The target was RNA 2',3'-cyclic phosphodiesterase from Actinomycetes, and the binder was a 66-residue minibinder.

Target sequence: MRLFVAVVPPDEVLDELAEHIEPRREAGPEIRWTDRHQWHVTLAFLGVVPERRLDDLTEALADSAARRDHLVLRLAGAGTFPNPYAARVLWAGVEQLRGDLGKVASGIRAASNRAGATPDGTRFHPHVTLGRFHRPTEATRWIRTFDVLEGRAWTVTRLQLVESHLGEGRERRPRYETLAEIDLGARR

Starting binder sequence: DKDFNENFDPNLGYQLAQDAVADDDPNAKEIFEALRKQLKLAIEYEGSEEAKEVLKLLEKLIKEYQ

In silico complex, binder last:
């Protein structure tokens, strides 16, 4: 199973993001724009995980998340991967208004590793992928276009454990299936 | 130096590779080759220990994807 752990923004945030992107779709034929239904903030990329580990993984993720407070986030600004001069990915930034998203992600990665789903070893760089360039592209104009993005705040109360089904979605895009909702810790 | 990008960040490059795998990017193979090249250049010109570690992760990611 190809898995990742994510935050999926609520519909009102996704609607607002769509309003920013829709006027620019025709101006960006060099961009394969990400479908609204695929917009997410990845916390941990788990890669291929054996199905037999899924129950232990889900329990470990729930235990980790239960110890963390709710977060308040907004989408803000833009950037590219790997750099603005030969960009492959255009993304929206994530601003943390309350809580520590980096510590939530670190806890999720550690819990996944203990459950035998070895996470990546890279630094945490929270973002929402807006689109992918068909070839390396000088993209500073796109960064300027979306750098003014300042989205509404939302409270994150749950994380999603997601399976990526390669090539099964619309236009041969991945089909994402939420396998579990993982609650961030409630106060008692 | 002629192909070396001094602004290359191995972690952002690896994030690109992971996103390409997650989304089944039709350009994934080209992305992996470009990243491998930049990582090897960072090792050669800067002795980057971070690039060495990321290159190991990238090779594992590619093997598991294919």

Everything reported here, structures and outcomes alike, was computed by a structural model and not measured; the effects are likely, but unverified.

Step 1 was p.Ala22Gln, in the first helix of the binder. The model had not settled on a placement for the starting design, so no contacts could be assigned to Ala22. Outcome of p.Ala22Gln: predicted to stabilize the complex with the target, by a large margin. The edit was carried forward. In the new model, Gln22 lay against Phe4 and Phe45 of the target and hydrogen-bonded to His40 and Thr42. A likely reason is that glutamine offers both a chain long enough to cover the aromatic rings and a polar end for the neighbouring His and Thr, whereas alanine has neither.

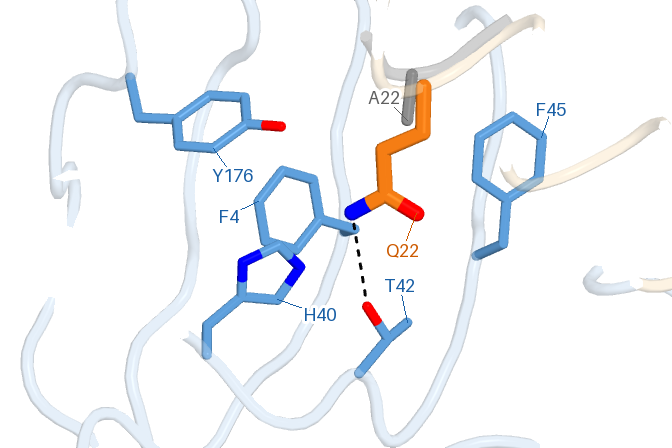
Close-up of p.Ala22Gln with the old side chain in gray, the new one in orange and the target's Phe4, His40, Thr42, Phe45 and Tyr176 in blue. Dashes in these pictures mark polar contacts in a single prediction; only those that persist from model to model count as bonds in the text.

Step 2 was p.Asn11Asp/p.Gln22Ala, both in the first helix. In the current lead, Asn11 rested against the target's Arg123, and Gln22 made the contacts just described. The p.Asn11Asp/p.Gln22Ala variant showed much reduced predicted binding to the target, and the current lead stayed in place. Asp11 gained a salt bridge with Arg123, along with hydrogen bonds to that residue's backbone and to His125. Binder residue Gln15 also picked up a hydrogen bond to Thr122. Ala22 lost all four of glutamine's side-chain contacts and kept only a hydrogen bond from its own backbone to Tyr176. Since step 1 had tested position 22 alone, the loss of Gln22 probably accounts for much of the drop; the effect of Asp11 by itself remained unknown.

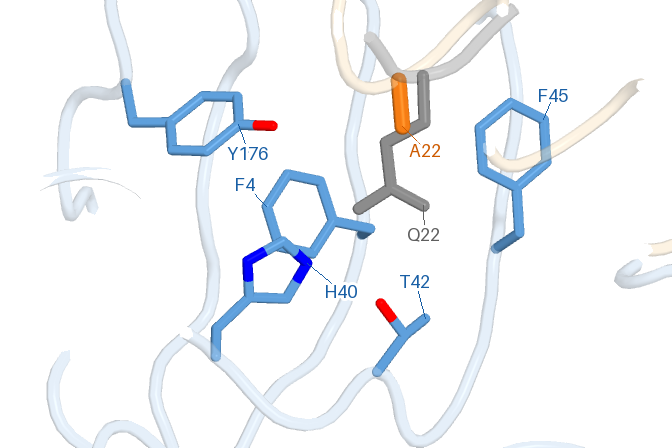
Close-up of p.Gln22Ala, with the target's Phe4, His40, Thr42, Phe45 and Tyr176.

Step 3 was p.Asp23Ala, next door in the same helix. Asp23 had formed a salt bridge with the target's Arg132 and a hydrogen bond to Tyr176. Relative to the current lead, p.Asp23Ala likely made the binder a tighter binder, and it became the new lead. Ala23 still touched Arg132, but without the charge pairing. Binder residue Asp19 now supplied a salt bridge to Arg132 and also met Val89. The gain may reflect this replacement: the arginine kept an acidic partner even though Asp23 was gone.

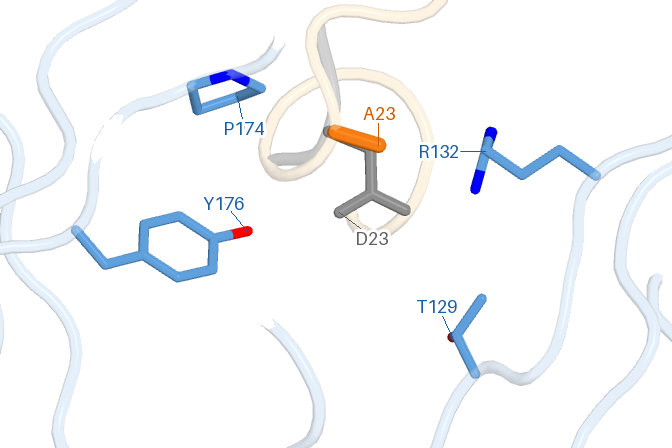
Close-up of p.Asp23Ala, with the target's Thr129, Arg132, Pro174 and Tyr176.

Step 4 was p.Ile31Val, in the second helix, where Ile31 lay against the target's Arg88. Log entry for variant p.Ile31Val, outcome: binder likely looser than the current lead. The edit was dropped. Val31 touched the same arginine, so the listed contacts did not explain the result. Valine is one carbon smaller than isoleucine, and slightly poorer filling of the space is a possible cause.

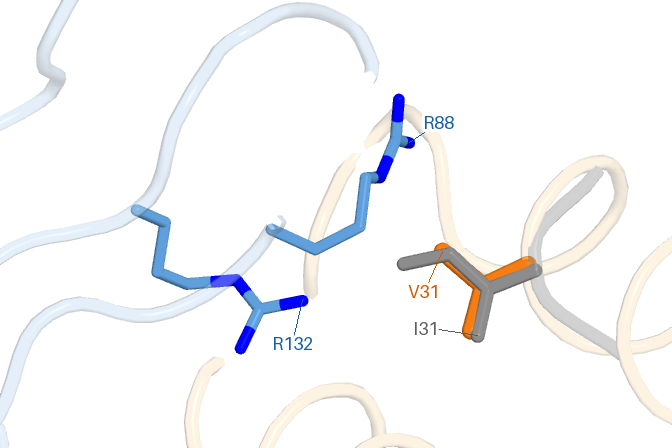
Close-up of p.Ile31Val, with the target's Arg88 and Arg132.

Step 5 was p.Glu6Pro/p.Leu16Ile. Glu6, in the loop before the first helix, had no steady contact with the target; Leu16, within that helix, met Pro82 and Arg88. Mutant: p.Glu6Pro/p.Leu16Ile; classification: predicted affinity-enhancing. Both edits entered the current lead. Pro6 still had no steady contact, while Ile16 now lay against Phe81 and Val89. Nearby, Asn5 gained a hydrogen bond to the backbone of Pro82 and a contact with Asn83, and Phe8 reached Phe81. In exchange, Leu12 and Gln15 let go of Phe81, and Asp19 let go of Val89. The new nonpolar surroundings of Ile16 suit its side chain, but the two edits were not separated, so neither can be given the credit.

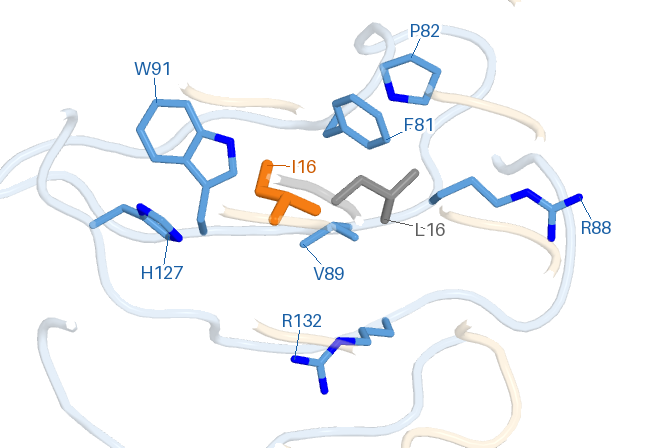
Close-up of p.Leu16Ile, with the target's Phe81, Pro82, Arg88, Val89, Trp91, His127 and Arg132.

Step 6 was p.Asp19Trp/p.Asn27Tyr/p.Leu35Val. In the current lead, Asp19 of the first helix hydrogen-bonded to the target's His127 and Thr129. Asn27, in the loop between the first two helices, hydrogen-bonded to the backbone of Phe133, and Leu35 of the second helix covered Phe81. Outcome of p.Asp19Trp/p.Asn27Tyr/p.Leu35Val: predicted to destabilize the complex with the target strongly. The lead did not change. Trp19 sat on Phe81 and His127 without the hydrogen bonds, Tyr27 met His134, and Val35 had no steady contact. The contacts of Asn5 with Pro82 and Asn83 also disappeared, as did that of Phe8 with Phe81. Swapping a small acid for a large aromatic ring at position 19 is a plausible contributor, though three edits came together and their shares are unknown.

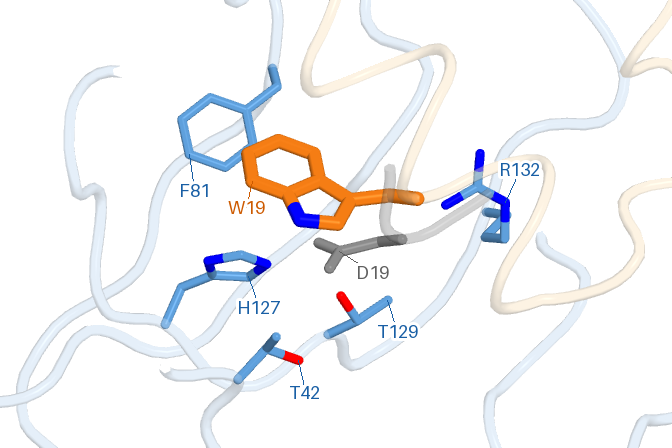
Close-up of p.Asp19Trp, with the target's Thr42, Phe81, His127, Thr129 and Arg132.

Step 7 was p.Phe8Leu/p.Leu12Ser. Phe8, in the leading loop, touched the target's Phe81, and Leu12, in the first helix, lay among Trp91, His125 and His127. The p.Phe8Leu/p.Leu12Ser variant showed much reduced predicted binding to the target, and the current lead was retained. Leu8 and Ser12 both shifted to Pro82. The contacts of Asn5 with Pro82 and Asn83 were lost, together with a hydrogen bond from Asp9 to His125. Serine is small and polar, so it probably could not replace leucine's greasy contact with the three rings; how much Leu8 added to the loss was not resolved.

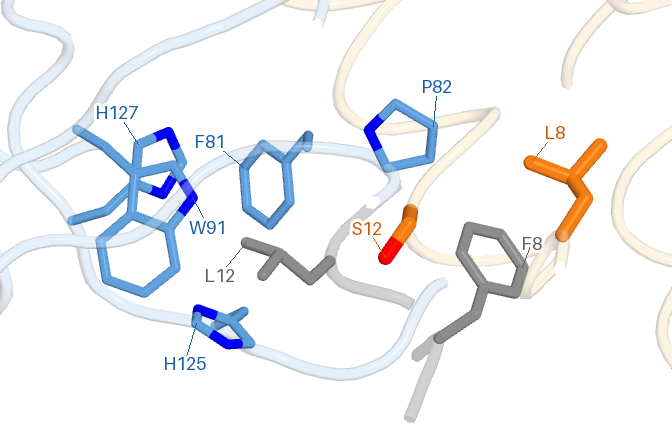
Close-up of p.Leu12Ser and p.Phe8Leu, with the target's Phe81, Pro82, Trp91, His125 and His127.

Step 8 was p.Phe8Met/p.Asn27Leu/p.Lys29Asn. Phe8 touched Phe81, Asn27 hydrogen-bonded to the backbone of Phe133, and Lys29, in the second helix, had no steady contact. Relative to the current lead, p.Phe8Met/p.Asn27Leu/p.Lys29Asn likely made the binder a tighter binder, and all three edits were carried forward. Met8 touched both Phe81 and Pro82. Leu27 gave up the hydrogen bond but covered parts of Arg32, Arg132 and His134, while Asn29 remained without a steady contact. Broader nonpolar coverage by Met8 and Leu27 may explain the gain, though the edits were never tested apart.

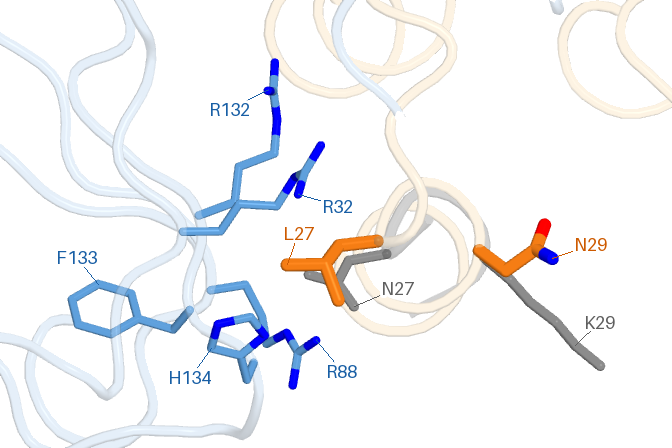
Close-up of p.Asn27Leu and p.Lys29Asn, with the target's Arg32, Arg88, Arg132, Phe133 and His134.

Step 9 was p.Asp25Gln, in the loop after the first helix. Asp25 formed salt bridges with two target arginines, Arg32 and Arg132. Log entry for variant p.Asp25Gln, outcome: binder likely much looser than the current lead. The edit was dropped. Gln25 still touched Arg132, but both salt bridges were gone, and the contacts of Asn5 and Met8 with the target were lost as well. Glutamine is close to aspartate in polarity but carries no charge, so the lost pairing with two arginines is the likely cause.

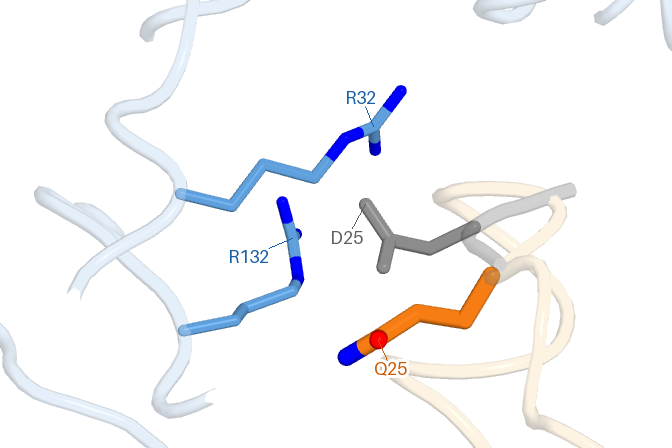
Close-up of p.Asp25Gln, with the target's Arg32 and Arg132.

Step 10 was p.Gln22Arg/p.Asp24Lys. Gln22 kept its contacts with Phe4, Phe45, His40 and Thr42, and its backbone also hydrogen-bonded to Ser164. Asp24, at the start of the loop, touched Leu166. Mutant: p.Gln22Arg/p.Asp24Lys; classification: predicted strongly affinity-reducing. The current lead stood. The model no longer placed the binder reliably, so no new contacts could be read for Arg22 or Lys24. The pair made this end of the binder much more positive, which may sit poorly near Arg32 and Arg132, but the separate effects are unknown.

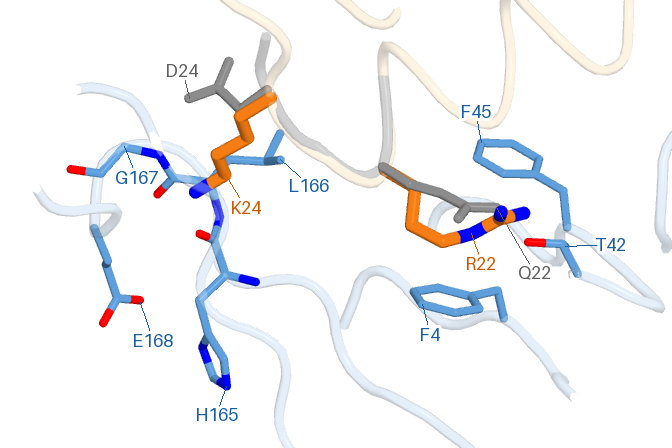
Close-up of p.Gln22Arg and p.Asp24Lys, with the variant laid onto the earlier design's pose and the target's Phe4, Thr42, Phe45, His165, Leu166, Gly167 and Glu168 shown.

Step 11 was p.Gln15Met/p.Leu35Phe. The side chain of Gln15, in the first helix, hydrogen-bonded to the backbone of His125 and lay against that residue; Leu35 covered Phe81. Outcome of p.Gln15Met/p.Leu35Phe: predicted to destabilize the complex with the target, again by a large margin. Neither edit was kept. Met15 touched Phe81 and His125 without the hydrogen bond, and Phe35 had no steady contact. Asn5 and Met8 also lost their holds on the target. Methionine cannot replace glutamine's polar contact, which may be part of the reason, but Phe35 could be equally responsible.

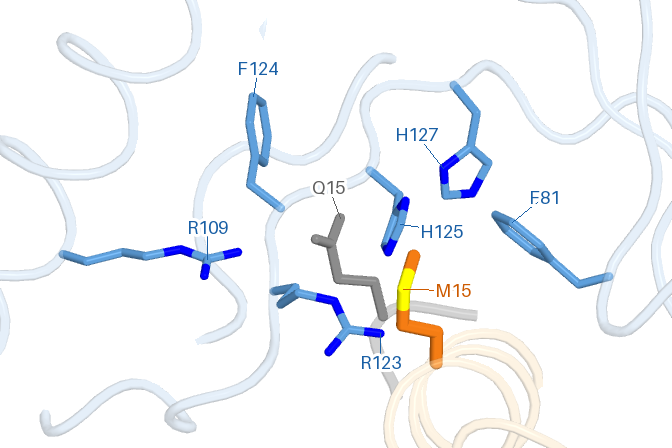
Close-up of p.Gln15Met, with the target's Phe81, Arg109, Arg123, Phe124, His125 and His127.

Step 12 was p.Ala23Phe. In the current lead, Ala23 made a small contact with the target's Pro174. The p.Ala23Phe variant showed reduced predicted binding to the target, and the edit was dropped. Phe23 reached Thr34, Gln38, His40, Arg132 and Tyr176, but the contact with Pro174 was lost, as was that of binder residue Pro26 with Arg172. More contacts did not mean a better result here; the ring may simply be too bulky for the site.

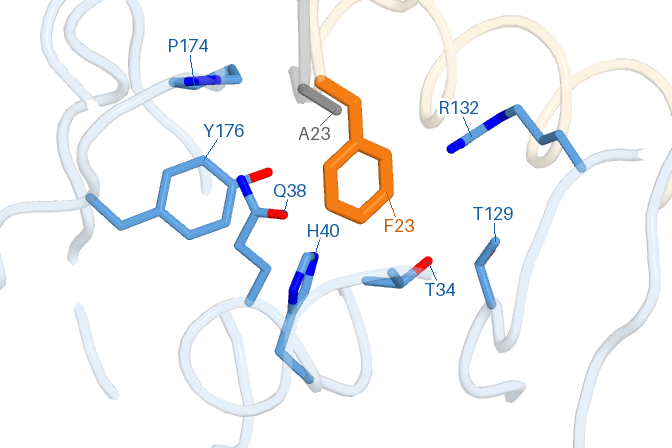
Close-up of p.Ala23Phe, with the target's Thr34, Gln38, His40, Thr129, Arg132, Pro174 and Tyr176.

Step 13 was p.Asn5Ser, in the leading loop. Asn5 hydrogen-bonded to the backbone of Pro82 and touched Asn83. Relative to the current lead, p.Asn5Ser likely made the binder neither tighter nor looser, and the lead was left as it was. Ser5 hydrogen-bonded to Asn83 instead and still touched it. One small polar residue probably stood in for another.

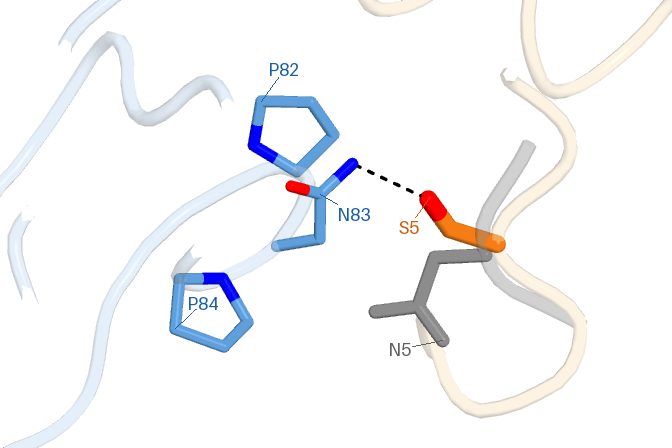
Close-up of p.Asn5Ser, with the target's Pro82, Asn83 and Pro84.

Step 14 was p.Ala23Tyr, at the site where Ala23 met Pro174. Log entry for variant p.Ala23Tyr, outcome: binder likely looser than the current lead. The edit was dropped. Tyr23 kept Pro174, added Thr34, Gln38, Arg132 and Arg173, and hydrogen-bonded to Gln38 and Arg173. Pro26 again lost Arg172. The added contacts do not explain the loss; as with phenylalanine, size is the likeliest problem.

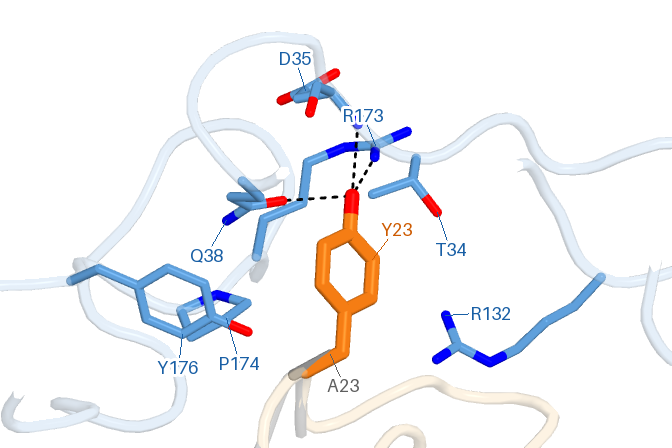
Close-up of p.Ala23Tyr, with the target's Thr34, Asp35, Gln38, Arg132, Arg173, Pro174 and Tyr176.

Step 15 was p.Lys60Gly, in the third helix, where Lys60 only grazed the target's Asp120. Mutant: p.Lys60Gly; classification: predicted affinity-neutral. The lead was unchanged. Gly60 had no steady contact, and little seems to have been lost because little had been there.

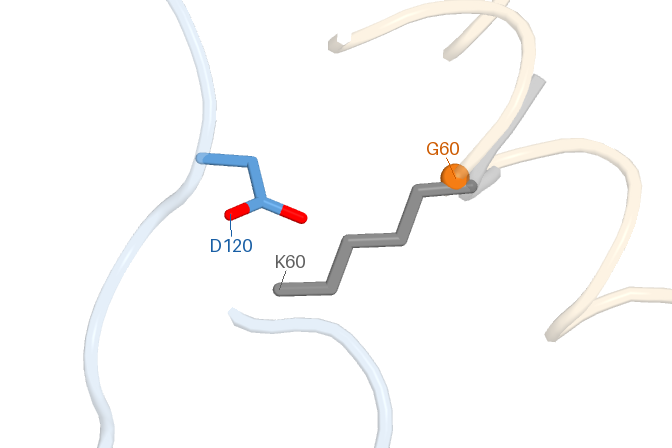
Close-up of p.Lys60Gly, with the target's Asp120.

The best design overall was therefore the one from step 8, carrying p.Glu6Pro, p.Phe8Met, p.Leu16Ile, p.Ala22Gln, p.Asp23Ala, p.Asn27Leu and p.Lys29Asn. It was predicted to bind far better than the start.

Final binder sequence: DKDFNPNMDPNLGYQIAQDAVQADDPLANEIFEALRKQLKLAIEYEGSEEAKEVLKLLEKLIKEYQ

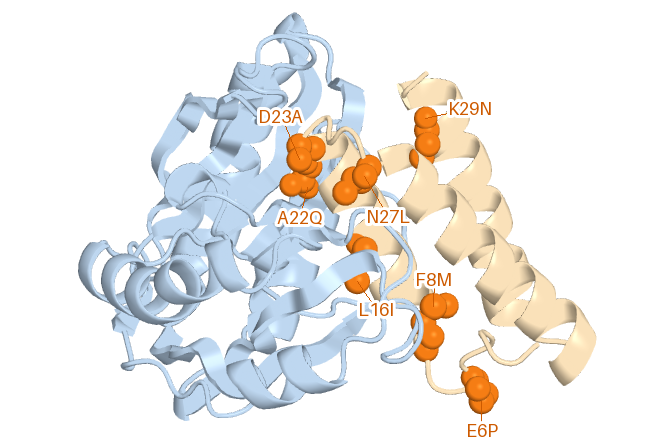
The whole final complex, with the target in pale blue, the binder in pale orange and the side chains that differ from the start as orange spheres.

Taken together, the predictions favored a binder whose first helix and following loop carry most of the interface. Position 22 wanted glutamine, which serves Phe4 and Phe45 as well as His40 and Thr42; alanine alone was clearly poorer, and arginine failed in a pair. Position 25 wanted an acid for Arg32 and Arg132, since removing only its charge was costly. Position 23 wanted to stay small: aspartate, phenylalanine and tyrosine were each predicted to be worse than alanine.

Around Phe81, Pro82 and Trp91, the predictions favored nonpolar side chains of moderate size: methionine at 8, leucine at 12 and 35, and isoleucine at 16. Position 31 preferred isoleucine to valine. Aspartate at 19 and glutamine at 15 appear worth keeping for their polar contacts. Apart from position 31, the evidence in this paragraph comes from combined edits and is less certain, as is the case for leucine at 27. Positions 5 and 60 tolerated the changes tried. The things to avoid are uncharged replacements at 25, bulk at 23 and, more tentatively, added positive charge near Arg32 and Arg132. New contacts alone were a poor guide to a better predicted binder.